# Minibinder design against metalloproteinase inhibitor tag-225

The target is metalloproteinase inhibitor tag-225 from Ascarididae, possibly a single domain of it.

Target sequence: MRFILTAALFSTILEVSTACSCLPTTPAESYNLADWLSHVRVLSKREMNNIVHRQEIVYTVQHINIYKNTKGRQLLSPEIWTPKETATCGVPFLEPEKEYLLPGFYDNDSKLNINLCSPILEWKDVSDDIKSKLKAGEFSKKTST

Starting binder: DDEEKLIKILKEITIIQIIIKIEQIEYIFNNHPGLKKQNPYQYKYYKKRLKFLKKLLKIVESL

Here is the predicted structure of the unmutated complex.
């Protein structure tokens, strides 16, 4: 009884302390800070089950329009990585055949990543104001703070 | 005994951590009223998280 209670309390403290916690930002702030910004169509989703990428999901996407790439190229990888669970700030809920506006970052291996702390919008829910700013290239350069 | 003291301390720490996280989420909702439209998936995560934390607090308080 006491060992089970002690273990449950330790597990609870750990979960409460380490669960995803984000400082909210406006979409514009996030787009200005992002390494890449793209209008994508999700083609497929797969879970990684090896030692190197355990706890990750990989989306294969079509980049319909690329609005920012701090590496300066017109192309982005068709693969986007994210943690498997929302508790680790992952984005496991994108759906095949849907379109999204995604702000993201590069990891140390130059892979495209997204997380829950960035504003993720289905393309149909992106405001006309934001769409106009995207077309105008307002977010195309990384802004320093 | 030492085990009872440890359990009491862990319970108190757990309650405090849960309350801190609840207050952080409530602060976010109060100071970012556009969160639901601007970041709907983050909003949904925090809404579920808040409900879970409030339920968890009641369970831990009853131990």
């Amino acid at each position: 009884m006491r060992f089970i209670l002690t273990a449950a309390l330790f597990s609870t403290i750990l979960e409460v302390s380490t669960a995803c916690s984000c400082l909210p930002t406006t979409p514009a702030e996030s787009y200005n800070l992002a390494d890449w910004l793209s209008h994508v169509r999700v083609l497929s989703k797969r879970e990684m089950n090896n030692i190197v990428h355990r706890q990750e999901i990989v989306y294969t996407v079509q980049h319909i329009n690329i609005y920012k790439n701090t590496k300066g190229r017109q192309l982005l990888s068709p693969e986007i990585w994210t943690p498997k669970e929302t508790a680790t700030c992952g984005v496991p809920f994108l759906e095949p055949e849907k379109e999204y506006l995604l702000p993201g970052f590069y990891d140390n291996d130059s892979k495209l990543n997204i997380n829950l702390c960035s504003p993720i919008l289905e393309w149909k829910d992106v405001s006309d104001d934001i769409k106009s700013k995207l077309k105008a290239g307002e977010f195309s350069k990384k802004t320093s703070t | 005994d030492d085990e009872e003291k440890l359990i009491k301390i862990l319970k108190e720490i757990t309650i405090i951590q849960i309350i801190i996280k609840i207050e952080q989420i409530e602060y976010i909702f109060n100071n970012h009223p556009g969160l639901k439209k601007q970041n709907p998936y983050q909003y949904k995560y925090y809404k579920k998280r808040l409900k879970f934390l409030k339920k968890l607090l009641k369970i831990v308080e009853s131990l």

All structures and binding outcomes here are computed predictions, with no experiment behind them.

## 1. T14P+L63P

As a variant of the parent sequence, T14P+L63P is predicted to be a far weaker binder. In the parent, T14 in the binder's first helix packs against target L9, T12 and I13, and the terminal L63 against target L5. The variant cannot be placed reliably on the target. Proline lacks the backbone NH that a helix needs, making T14P the likelier cause, though neither swap is tested alone.

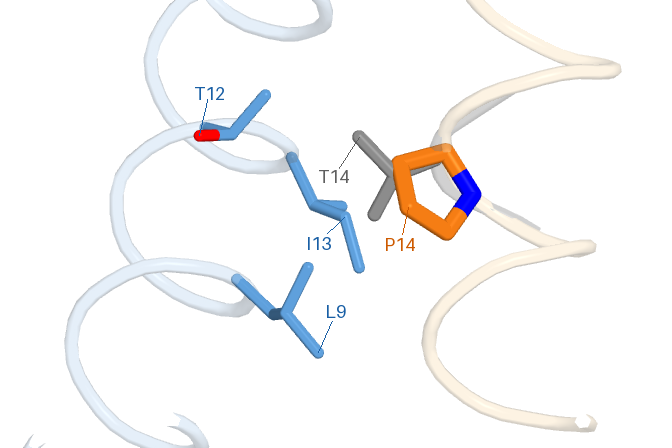
T14P beside target L9, T12 and I13, with the old side chain gray, the new one orange and target residues blue. In every panel, a dashed line is a polar contact in that particular model; the text goes by what most predictions agree on, which may be fewer bonds.

## 2. K44E

K44E leaves the binder about equally good in the prediction. Neither side chain at this second-helix position makes lasting contact with the target, which probably explains why charge reversal is tolerated. Binder N39 gains a hydrogen bond to the backbone of target S118, without evident benefit.

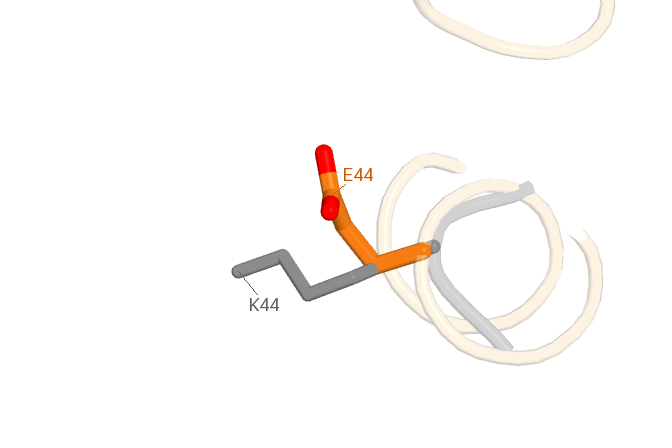
K44E, with no target residue near enough to draw.

## 3. H32Y+Q38D

With H32Y+Q38D, predicted binding is enhanced, and this design becomes the parent sequence. Both swaps lie in the loop between the binder's helices. H32 rests on target P24, while the larger Y32 also reaches target T26. D38 keeps the contact that Q38 makes with target P27, and the bond from binder N39 to target S118 appears again. The tyrosine's wider coverage is a plausible explanation, but the two swaps cannot be separated.

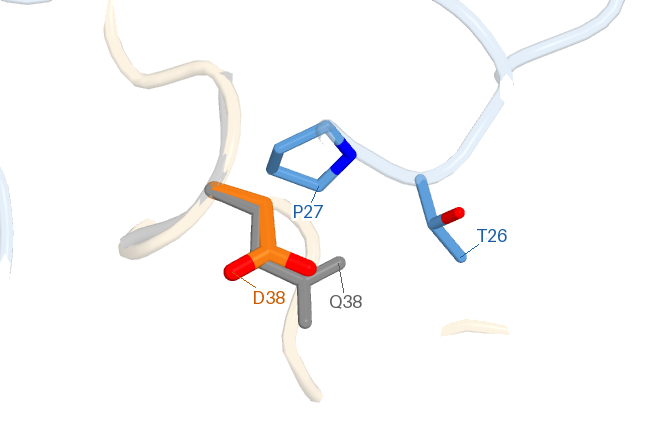
Q38D beside target T26 and P27.

## 4. E3D

According to the prediction, the E3D variant binds much as the parent sequence does. Near the start of the first helix, E3 lies against target R2, which the shorter aspartate only grazes. That packing appears dispensable, and the swap is not kept.

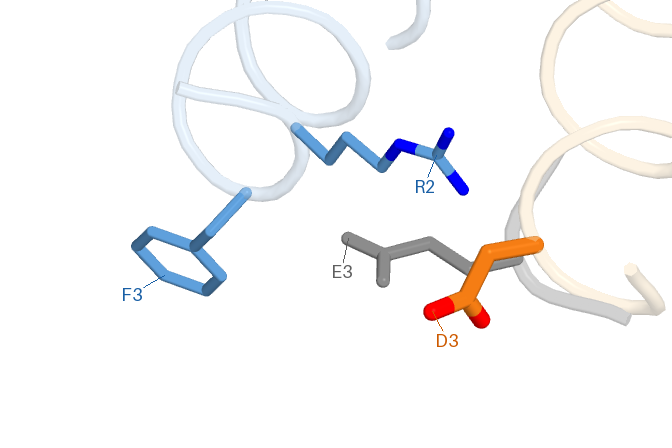
E3D beside target R2 and F3.

## 5. Q42R+F52M

Carrying Q42R+F52M, the binder is expected to bind far worse than the parent sequence. In the second helix, Q42 hydrogen-bonds to the backbone of target L116. R42 bonds to the backbone of target C117 instead and packs against target C22 and L116. M52 loses the faint contact of F52 with target E15, and binder R49 trades its salt bridge to E15 for a bond to the backbone of target V16. The broken ion pair may matter, but either swap could be responsible.

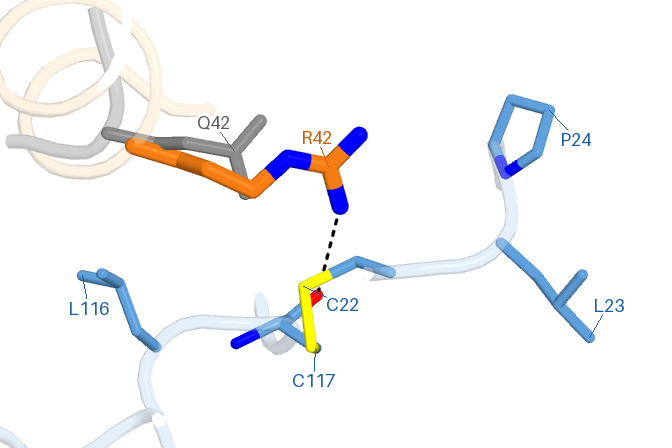
Q42R beside target C22, L23, P24, L116 and C117.

## 6. I13F

As a variant of the parent sequence, I13F is predicted to be about equally effective. The binder's first-helix isoleucine only brushes target I13, whereas phenylalanine packs against it. The added hydrophobic contact brings no clear gain, so the parent stays.

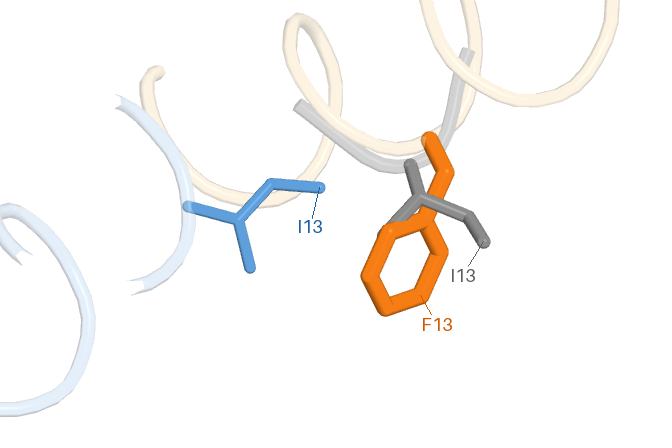
Binder swap I13F beside target I13.

## 7. Y46F

Y46F leaves the binder about as good as before in the model. Y46, in the second helix, hydrogen-bonds to the backbone of target C22. Phenylalanine has no hydroxyl and only skims target C22 and P24. The bond seems to contribute little, perhaps because water can satisfy the same backbone group. The parent keeps its tyrosine.

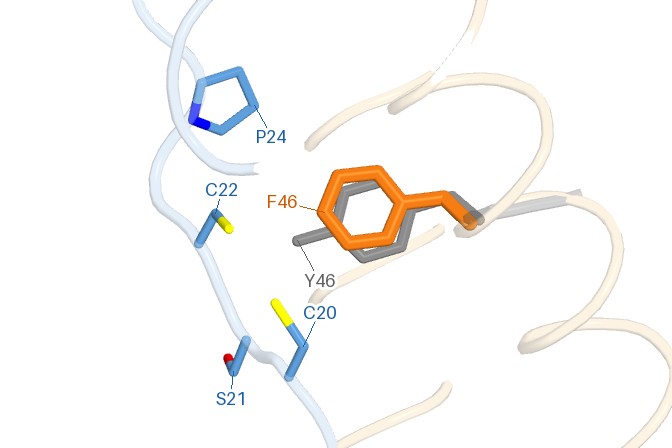
Y46F beside target C20, S21, C22 and P24.

## 8. L10A+D38K

With L10A+D38K, predicted binding is greatly diminished. First-helix L10 packs against target L9 and F10, but alanine retains only F10. Binder E3 and I7 also lose target R2, and I7 loses target L5. K38 reverses a loop charge yet still meets target P27, and binder L35 gains target P24. Thinner packing between the helices is a reasonable suspect, although the charge change may contribute.

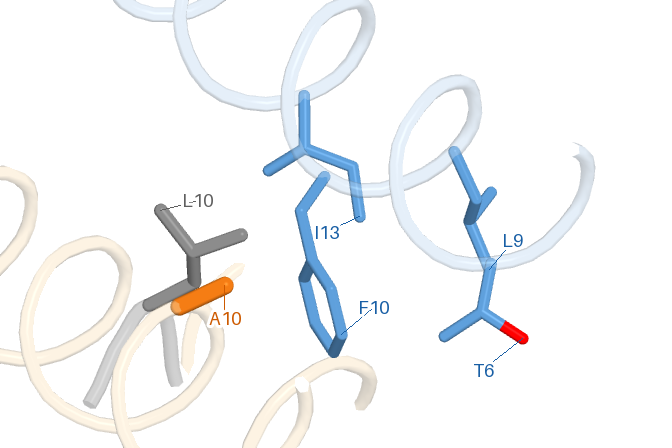
L10A beside target T6, L9, F10 and I13.

## 9. L10Y+Y45T

According to the prediction, the L10Y+Y45T variant binds far worse than the parent sequence. Y45, in the second helix, packs against target C20, T86 and L116 and hydrogen-bonds to the C20 backbone. The short threonine keeps only the L116 contact.

Meanwhile, Y10 exchanges target L9 for F3 while keeping F10. Binder E3, L6 and I7 also meet target F3, and contacts with target R2, L5 and T12 are lost. Both helices are affected, so the emptied tyrosine site and the bulkier residue at position 10 could each be costly.

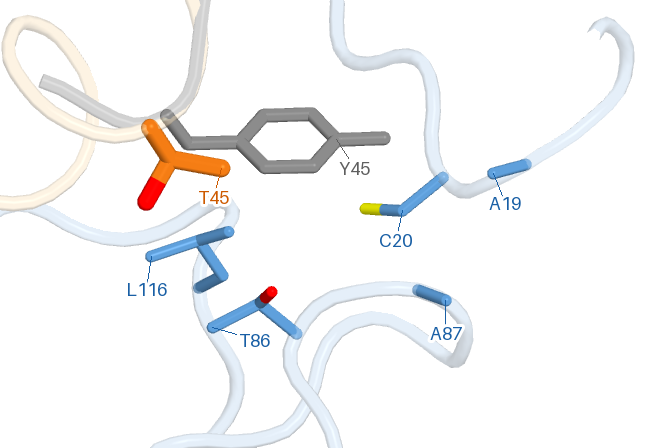
Y45T beside target A19, C20, T86, A87 and L116.

## 10. E4Q+K37R

Carrying E4Q+K37R, the binder is expected to bind like the parent sequence, which is retained. First-helix E4 has only a marginal contact with target R2 in this parent, and the neutral Q4 has no persistent one. In the loop, lysine and arginine alike just reach target L121. Both positions appear peripheral.

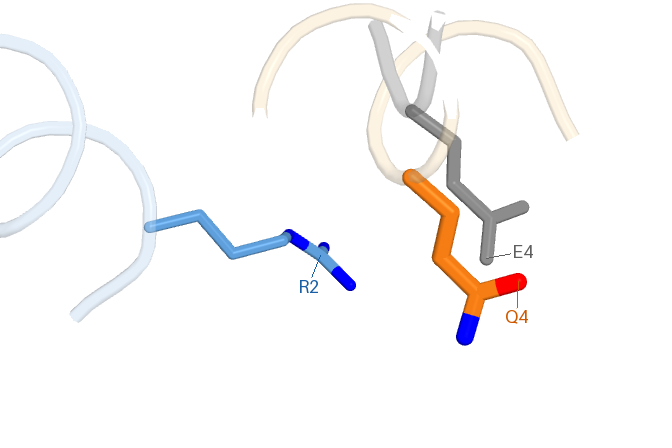
E4Q beside target R2.

## 11. Q24L+D38M

As a variant of the parent sequence, Q24L+D38M is predicted to be a weaker binder. First-helix position 24 hardly reaches target S21 with either side chain. In the loop, M38 covers target T25 and T26 as well as the P27 that D38 touches. However, the binder shifts, and its first helix exchanges contacts with target R2 and L5 for F3 and T6. The displacement may outweigh the extra loop packing.

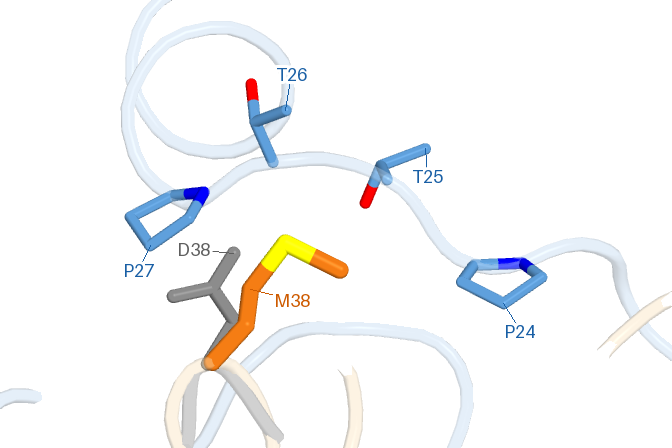
D38M beside target P24, T25, T26 and P27.

## 12. I7V+F52Y

I7V+F52Y leaves the binder stronger in the prediction, and both swaps enter the parent sequence. In the first helix, the smaller V7 gives up target R2 but holds on to target L5. In the second, F52 only grazes target E15, whereas Y52 packs against it and forms a hydrogen bond. A hydroxyl suits this acidic neighbor and may explain the gain, though the valine could share the credit.

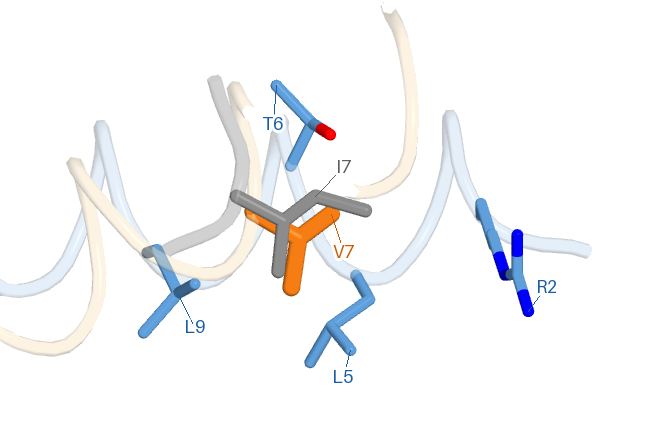
I7V beside target R2, L5, T6 and L9.

## 13. L6E

With L6E, predicted binding is essentially preserved. First-helix L6 makes only glancing contact with target T6, and glutamate makes none that lasts, while binder L10 picks up target I13. Position 6 seems exposed enough to accept a charge, but the swap is not carried forward.

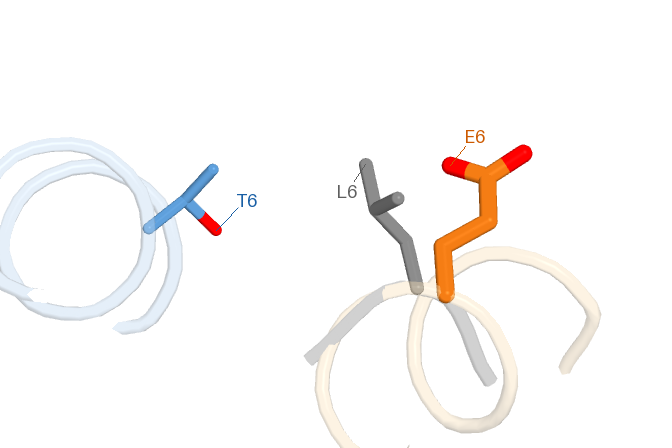
L6E beside target T6.

## 14. Q17L

According to the prediction, the Q17L variant binds better than the parent sequence, and it takes over that role. Q17, in the first helix, only brushes target V16 and S17. Leucine packs against target I13 and V16, while binder I13 loses its contact with target I13. This lone swap accounts for the gain, probably because a nonpolar side chain fits the hydrophobic face of the target helix better than an amide.

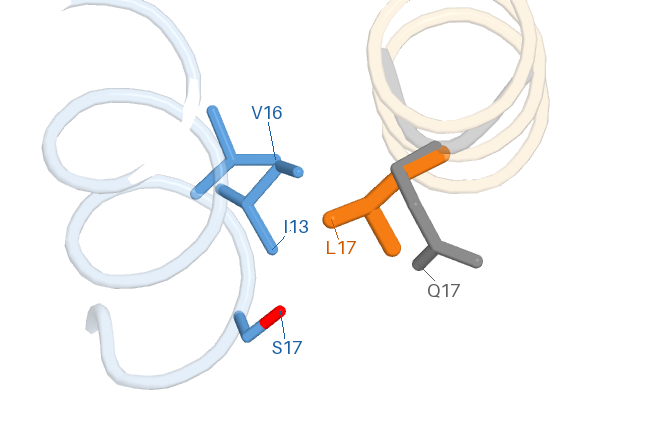
Q17L beside target I13, V16 and S17.

## 15. D38V+Y41N

Carrying D38V+Y41N, the binder is expected to bind far worse than the parent sequence. In the parent, D38 rests on target P27, and Y41, early in the second helix, packs against target F93 and I120. No dependable placement emerges for the variant. A small, polar asparagine is unlikely to replace the ring on that hydrophobic patch, and valine may also disturb the loop.

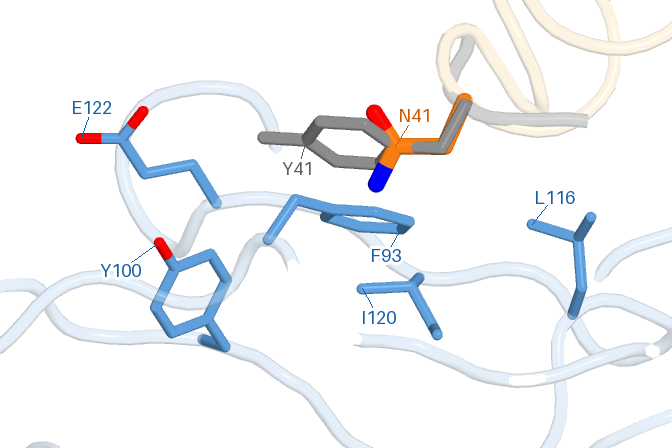
Y41N laid onto the parent's pose, beside target F93, Y100, L116, I120 and E122.

## 16. T14R+Q24E

As a variant of the parent sequence, T14R+Q24E is predicted to be a weaker binder. R14 keeps the threonine's contacts with target L9 and T12 and adds target I13. E24 skims target S21, where Q24 has no regular partner. Binder K11 gains target L9, but binder Y52, L56 and L63 stop packing against target E15, T12 and L5, respectively. The long, charged arginine may crowd out the second helix, though Q24E cannot be excluded.

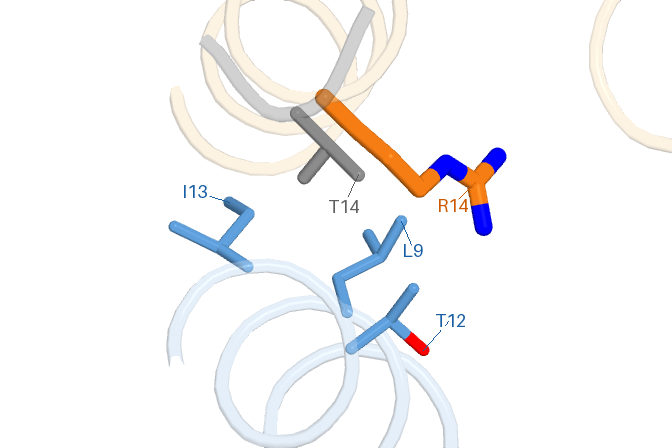
T14R beside target L9, T12 and I13.

## 17. L10I+T14K

L10I+T14K leaves the binder far weaker in the prediction. L10 spans target T6, L9 and F10, while isoleucine keeps only L9. K14 hydrogen-bonds to target T12 and packs against target T12 and I13, but loses the threonine's contact with target L9.

Binder V7 and L56 lose target L5 and T12, respectively, and binder Y52 no longer hydrogen-bonds to target E15. A new bond from binder R49 to the backbone of target V16 does not compensate. Both altered branching and added length may spoil the fit.

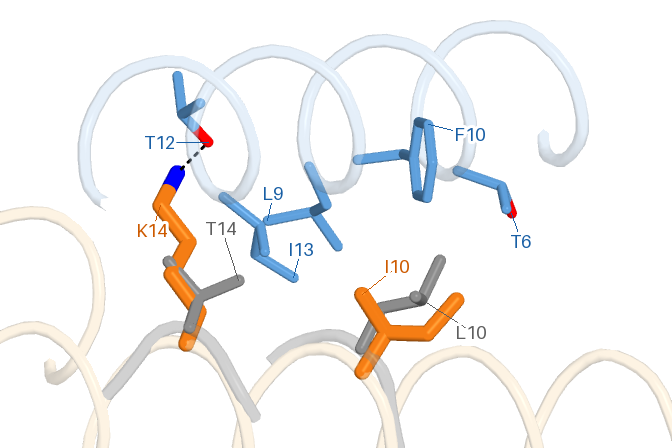
T14K and L10I beside target T6, L9, F10, T12 and I13.

## The final design

The best design is number 14, which carries I7V+Q17L+H32Y+Q38D+F52Y. It is predicted to bind far better than the starting binder, with a confidently modelled interface.

Final binder: DDEEKLVKILKEITIILIIIKIEQIEYIFNNYPGLKKDNPYQYKYYKKRLKYLKKLLKIVESL

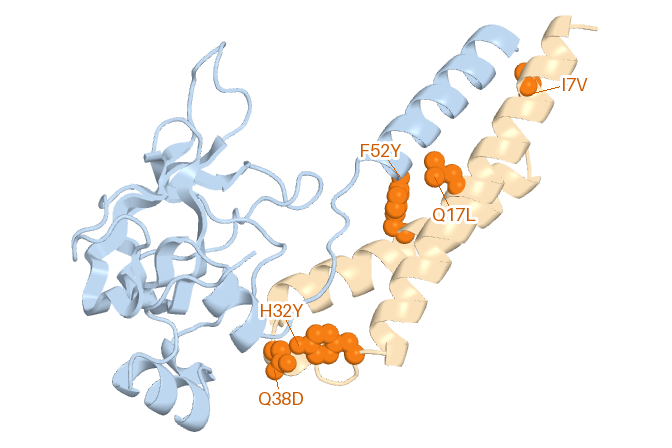
The final complex, with the target pale blue, the binder pale orange and side chains that differ from the start as orange spheres.

## What the target wants

The predictions favor a mostly nonpolar first helix, with binder V7, L10, T14, L17 and I18 lying along target L5 to V16. Leucine at position 17 has the most direct support. Leucine at 10 and compact threonine at 14 look worth keeping, although every replacement there comes with a second swap.

In the loop, the favored pair is Y32 and D38, covering target P24, T26 and P27. The second helix appears to need large aromatic residues, with Y41 on target F93 and I120 and Y45 on target C20, T86 and L116. The favored designs also keep Q42 bonded to the target L116 backbone, and the best surrounds target E15 with the charge of R49 and the hydroxyl of Y52.

Binder positions 3, 4, 6, 13, 37, 44 and 46 tolerate the swaps tried. The predictions argue against proline within a helix, long cationic side chains at 14, and small residues at 10, 41 or 45. They also suggest avoiding new contacts that come at the cost of existing packing along the target helix.